User: The target is a DUF721 domain-containing protein from Eubacteriales.

Target sequence: MKKALAKIQKTEINTYIDEFVKARQKYFTVGQEWLEAKVTDEKIYVQIDRKQLEEELDDMIKISLQFGRVLPLEMKIQVRKVAGGAEISYMDNGAGSWRCGRIYAPEKAGRAASPEKRWGVQIA

Starting binder: SKITLFLTQYRKDGKIRFRVTLEREFDSGSKLLSRIENLTLDQALTIIKAIYDAVKKDGAKKLFAVFEQLQKEAAKNYEGAETSHEFIQ

All structures and changes in binding here come from prediction, not measurement. What does Ile3→Tyr do to the binder?

Advisor: The modelled interaction stays about the same. Ile3, in the binder's first strand, forms backbone hydrogen bonds with target Ile123 and Ala124 and rests against both. Tyrosine keeps those bonds and the packing with Ala124, but loses the packing with Ile123. Backbone pairing depends little on the side chain, which may explain the tolerance. The starting binder remains the parent, the design on which the next mutant is built.

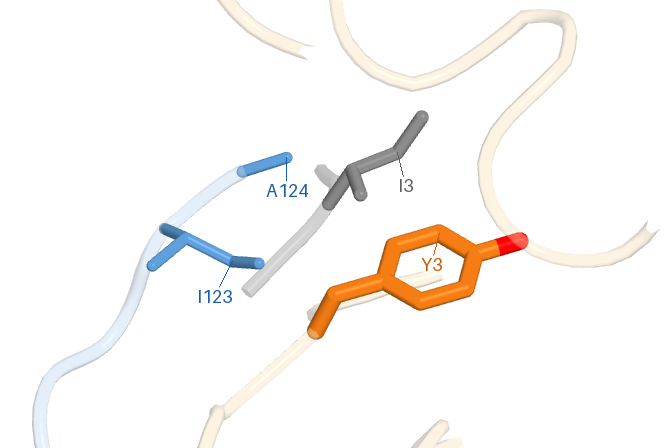
Ile3→Tyr beside target Ile123 and Ala124, with the old side chain in gray, the new one in orange and target residues in blue. These views use one predicted model apiece and draw its polar contacts as dashes; only those that persist from model to model count as bonds in the text.

User: What about Leu45→His?

Advisor: The modelled interaction gets weaker. Leu45, in the binder's first helix, lies against target Lys62 and Gln66. The mutant cannot be placed reliably on the target, so its contacts are unknown. A polar histidine is plausibly a poorer partner than leucine for the carbon-rich stems of those side chains.

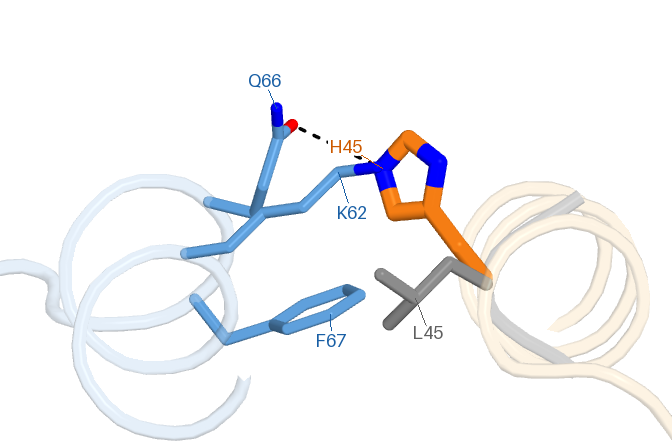
Leu45→His with target Lys62, Gln66 and Phe67.

User: How does Gln9→Leu + Leu41→Lys + Leu45→Glu fare?

Advisor: This mutant has a much weaker modelled interaction. In the parent, Gln9 of the first strand meets target Lys117 and Trp119, while Leu41 and Leu45 of the first helix together cover target Asp59, Lys62, Ile63 and Gln66. No dependable arrangement emerges for the mutant. Putting charges where leucines were packed is probably costly, though the three replacements cannot be judged separately.

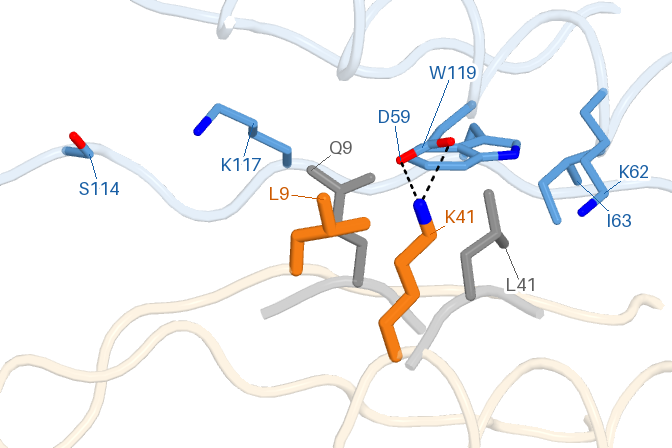
Gln9→Leu and Leu41→Lys among target Asp59, Lys62, Ile63, Lys117 and Trp119.

User: And Leu41→His alone?

Advisor: It weakens the modelled interaction. Binder Leu41 nestles against Asp59, Lys62 and Ile63 on a target helix, and with histidine there the binder's placement becomes uncertain. Target Ile63 offers a purely hydrocarbon side chain, which likely suits leucine better than a polar ring.

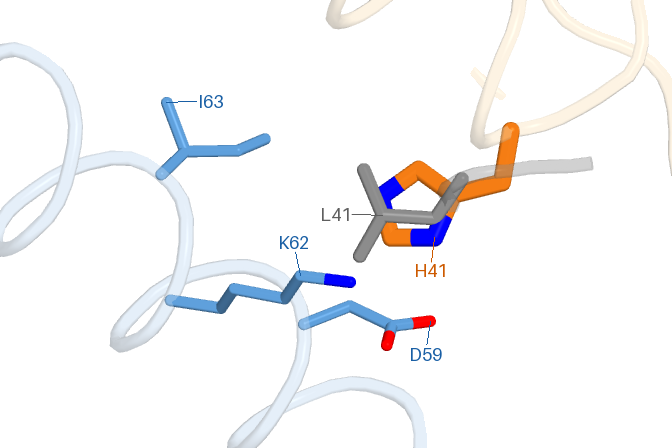
Leu41→His next to target Asp59, Lys62 and Ile63.

User: What happens with Leu5→Tyr?

Advisor: The modelled interaction is weaker than the parent's. Leu5, in the binder's first strand, pairs its backbone with target Val121 and sets its side chain against target Ile123. The mutant's structure is too uncertain to read, but the longer, hydroxyl-tipped ring may fit poorly beside the paired strands.

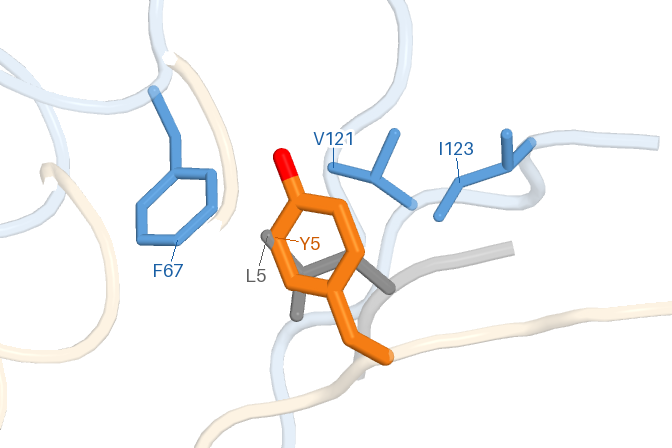
Leu5→Tyr with target Phe67, Val121 and Ile123.

User: What does Leu41→Pro give?

Advisor: A weaker modelled interaction, with no trustworthy picture of the complex. Proline lacks leucine's reach toward target Lys62 and Ile63, and it restricts the backbone of the binder's helix. Since histidine also does poorly here, losing leucine's hydrophobic fit is a reasonable common explanation.

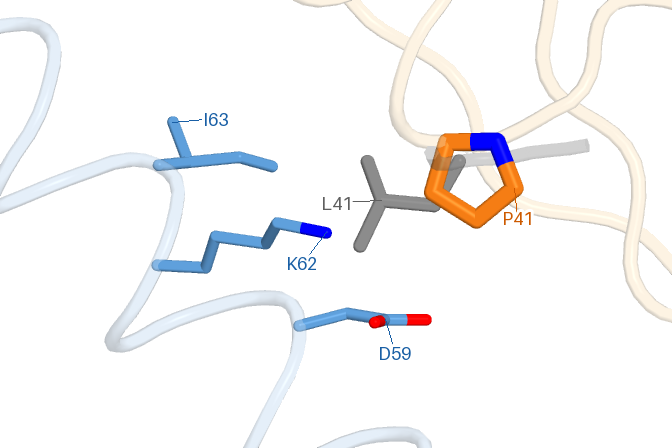
Leu41→Pro facing target Asp59, Lys62 and Ile63.

User: How about Gln9→Arg?

Advisor: The modelled interaction gets stronger. Binder Gln9 makes a backbone hydrogen bond with target Lys117 and leans on target Trp119. Arginine preserves both contacts and also reaches the target helix, forming salt bridges with Glu56 and Asp59. Its length and positive charge seem well matched to this acidic patch, letting one residue engage both the target's strand and its helix. This mutant becomes the parent.

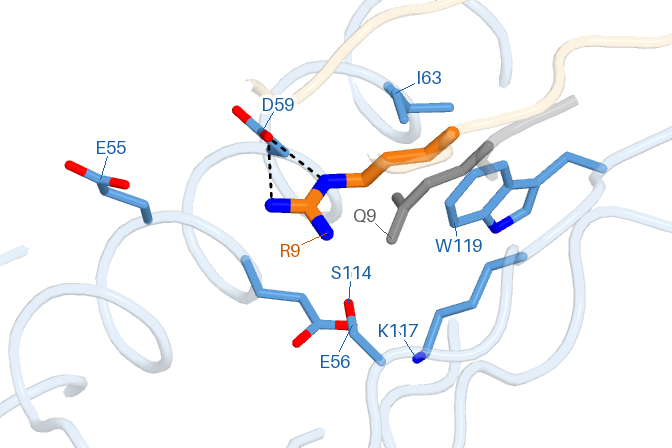
Gln9→Arg with target Glu55, Glu56, Asp59, Lys117 and Trp119.

User: On that parent, what does Leu5→Lys + Arg9→Glu + Phe18→Ser do?

Advisor: It makes the modelled interaction far weaker, and the binder finds no convincing position. In the parent, Leu5 touches target Phe67 and Ile123, Arg9 pairs with the acidic patch, and Phe18 in the second strand grazes target Asp59 and Ile63. Lysine would bring charge into a hydrophobic spot, glutamate would face like charges, and serine would remove aromatic bulk. Any of these could contribute.

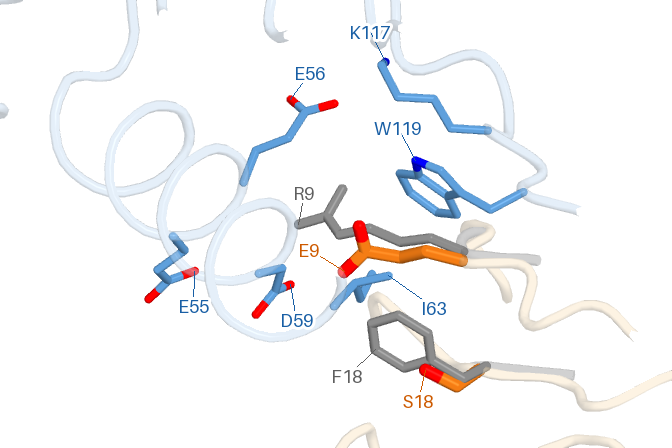
Arg9→Glu and Phe18→Ser, laid onto the parent's pose, near target Glu55, Glu56, Asp59 and Ile63.

User: What is the effect of Phe6→Asp?

Advisor: The modelled interaction weakens. Phe6, in the binder's first strand, lies over target Arg118 and Gly120. Aspartate trades that packing for a salt bridge with the same arginine. Glycine has no side chain, so a flat ring can settle close to the target backbone, and that cover appears to be worth more than a charge pair that must compete with water.

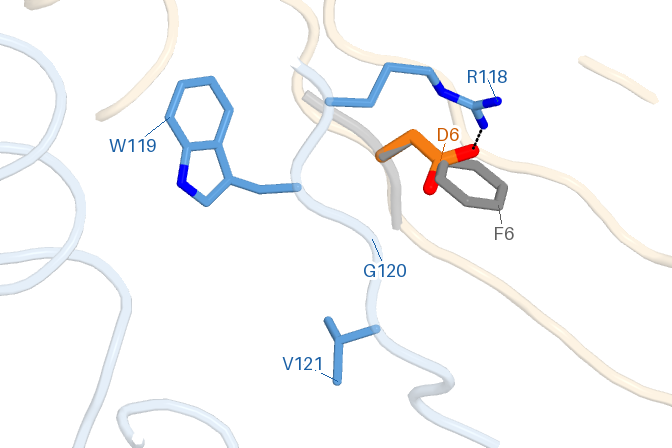
Phe6→Asp alongside target Arg118, Trp119, Gly120 and Val121.

User: And Leu7→Met + Arg9→Trp + Val55→Tyr?

Advisor: Together they leave the modelled interaction much weaker. The parent's Leu7 reaches from the first strand to target Ile63 and Phe67, while its Val55, in the first helix, only brushes target Ile123. The new contacts cannot be established. Tryptophan cannot reproduce binder Arg9's salt bridges, which is one likely cost, but the other replacements may also disturb the fit.

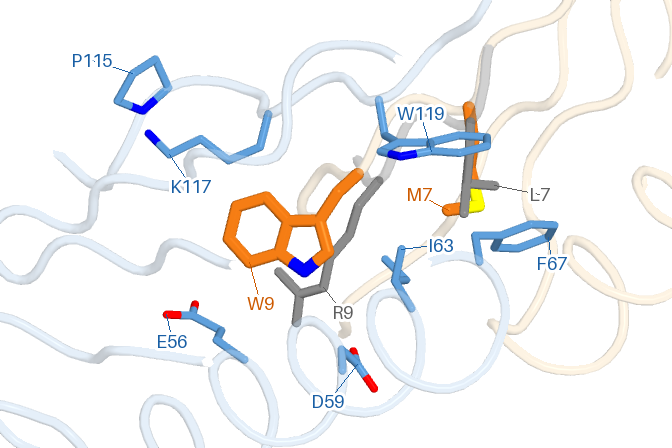
Arg9→Trp and Leu7→Met with target Glu56, Asp59, Ile63, Phe67 and Trp119.

User: What comes of Thr8→Ser + Ile48→Glu + Tyr52→Phe?

Advisor: The modelled interaction gets much weaker. In the binder's first strand, Ser8 stays against target Glu116 and adds a hydrogen bond to it. In its first helix, Glu48 and Phe52 still meet target Phe67, and Phe52 also reaches target Val121 and Ile123, although binder Leu5 loses touch with that target phenylalanine. These contacts alone hardly explain so large a loss. A carboxylate pressed against a hydrophobic ring is a suspect, but this mutant does not isolate it.

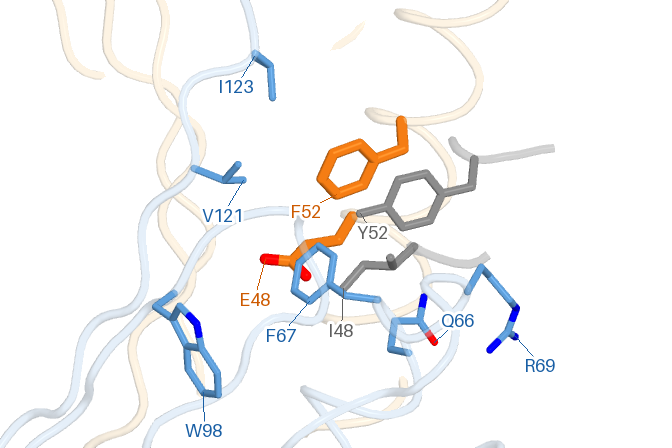
Tyr52→Phe and Ile48→Glu near target Phe67, Arg69, Val121 and Ile123.

User: How does Asp13→Trp + Ile16→Thr + Leu45→Phe fare?

Advisor: The modelled interaction becomes much stronger. Binder Phe45 keeps leucine's contacts with target Lys62 and Gln66 and extends to target Ile63 and Phe67. In the binder's second strand, Ile16 only skims target Asp59, whereas Thr16 hydrogen-bonds to target Glu55. Binder position 13, in a loop, has no lasting contact with the target before or after.

Elsewhere, binder Arg9 and Arg11 gain salt bridges to target Glu55, while binder Leu5 and Leu7 let go of target Phe67, and Arg9 leaves target Trp119. Broader hydrophobic cover and a richer polar network could both help, so no single replacement earns the credit. All three join Arg9 in the new parent.

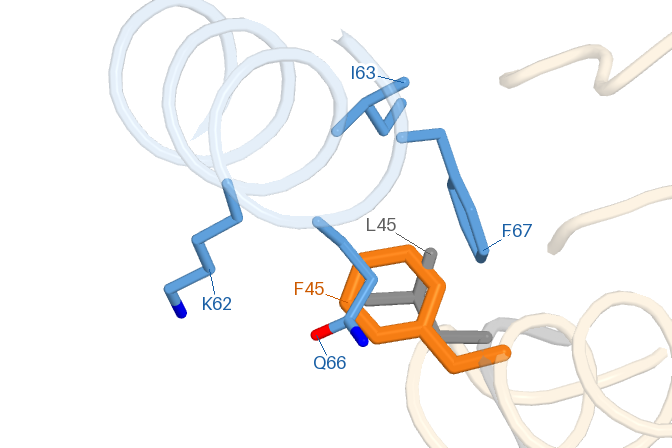
Leu45→Phe with target Lys62, Ile63, Gln66 and Phe67.

User: What does Ile48→Glu do by itself?

Advisor: It weakens the modelled interaction greatly. Binder Ile48 sits against target Phe67; glutamate stays there and adds a salt bridge to target Arg69. Along the binder's first strand, Ile3 loses its packing with target Ile123, and Leu5 with target Val121. The likely lesson is that stripping water from a charge beside a hydrophobic ring costs more than the salt bridge repays. This also supports the suspicion about Glu48 in the earlier triple mutant, although the parent differs.

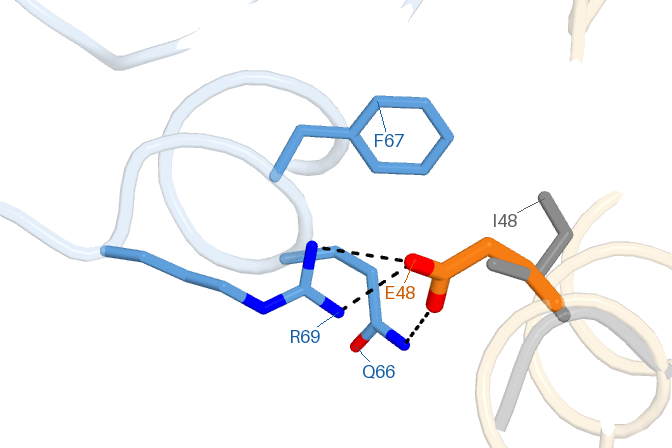
Ile48→Glu beside target Gln66, Phe67 and Arg69.

User: What about Leu7→Phe?

Advisor: A far weaker modelled interaction results. Binder Leu7 pairs its backbone with target Trp119 and touches target Ile63, so it lies where the target's strand and helix come together. The prediction does not settle on a reliable complex for the mutant. Phenylalanine is also hydrophobic, so the trouble is probably size or shape: a rigid ring may crowd this junction.

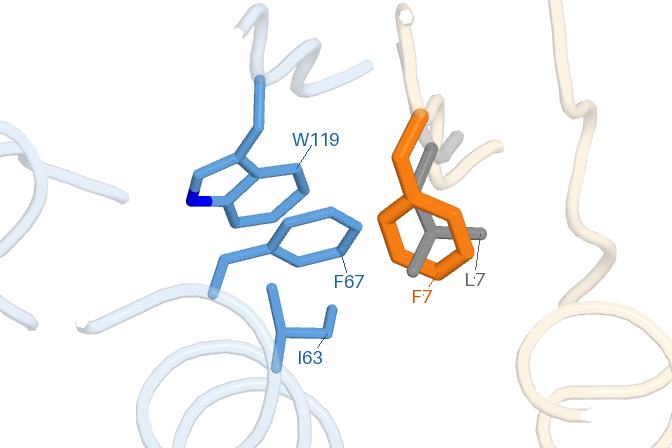
Leu7→Phe among target Ile63, Phe67 and Trp119.

User: And Ser1→Val + Ile3→Val + Thr8→Arg?

Advisor: The modelled interaction turns much weaker. At the binder's tip, Val1 makes only glancing contact with target Ala124, as serine does, and binder Val3 retains isoleucine's backbone bonds and packing. Binder Thr8 lies against target Glu116 and Arg118; arginine there forms a salt bridge with the former but brings its positive charge close to the latter. Binder Arg19 also loses its salt bridge to target Glu116, and binder Leu63 its contact with target Ile123. Repulsion and competition between charges may be responsible, though the valines cannot be cleared.

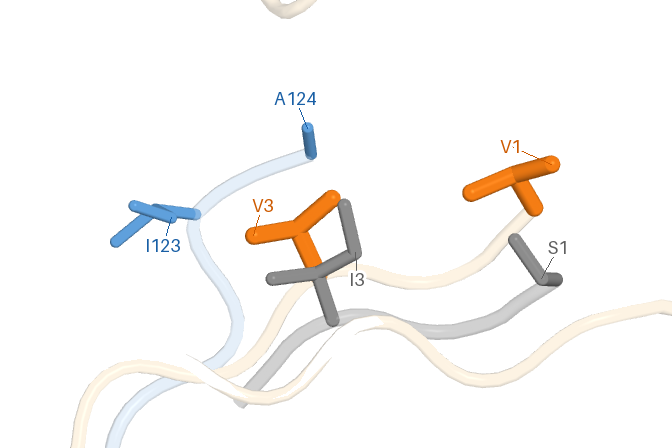
Ile3→Val and Ser1→Val next to target Ile123 and Ala124.

User: What happens with Trp13→Asp + Tyr52→Phe + Val55→Tyr?

Advisor: The modelled interaction gets weaker. The restored Asp13 in the binder's loop just grazes target Lys3. Binder Phe52 keeps tyrosine's contact with target Phe67 but exchanges target Arg69 for Val121. Binder Tyr55 meets target Ile123 more fully than valine does, while binder Ile3 loses its packing there and binder Thr8 parts from target Arg118. New contacts may simply be displacing useful ones, but the loss cannot be assigned to one replacement.

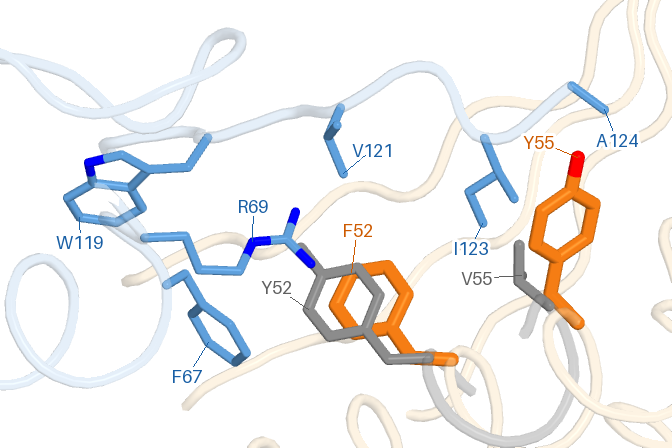
Tyr52→Phe and Val55→Tyr with target Phe67, Arg69, Val121 and Ile123.

User: Which design comes out best overall?

Advisor: The one carrying Gln9→Arg + Asp13→Trp + Ile16→Thr + Leu45→Phe. Its modelled interaction is much stronger than the starting binder's, and its interface is predicted with confidence.

Its sequence: SKITLFLTRYRKWGKTRFRVTLEREFDSGSKLLSRIENLTLDQAFTIIKAIYDAVKKDGAKKLFAVFEQLQKEAAKNYEGAETSHEFIQ

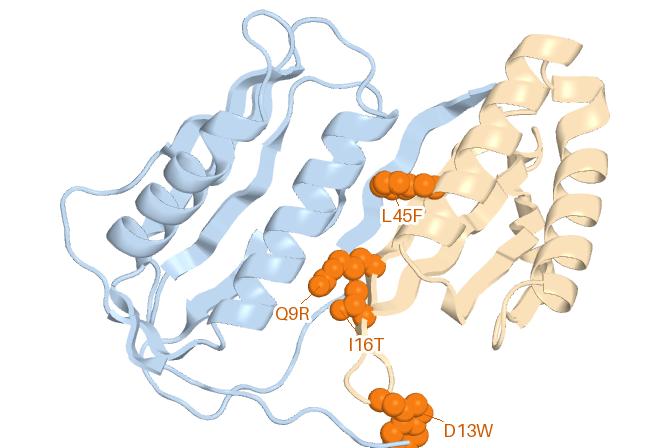
The whole final complex, with the target in pale blue, the binder in pale orange and side chains that differ from the start as orange spheres.

User: So what does this target want from a binder?

Advisor: The predictions favor a strand whose backbone pairs with the target's Lys117 to Ala124 stretch through binder positions 3, 5, 7 and 9. They prefer leucine at 5 and 7 and phenylalanine at 6, while position 3 accepts isoleucine or tyrosine.

Over the target's Lys62, Ile63, Gln66 and Phe67, they favor a hydrophobic helix face, supplied by binder Leu41, Phe45, Ile48 and Tyr52. Toward the target's acidic Glu55, Glu56 and Asp59, they favor positive charges and hydrogen-bond donors: binder Arg9, supported by Arg11 and Thr16. The evidence for Phe45 and Thr16 comes only from their combination with Trp13.

In the binder, the predictions argue against aromatic rings at 5 and 7, histidine at 41 or 45, proline at 41, and acidic residues at 6 or 48, where a new salt bridge does not make up for the hydrophobic side chain it replaces.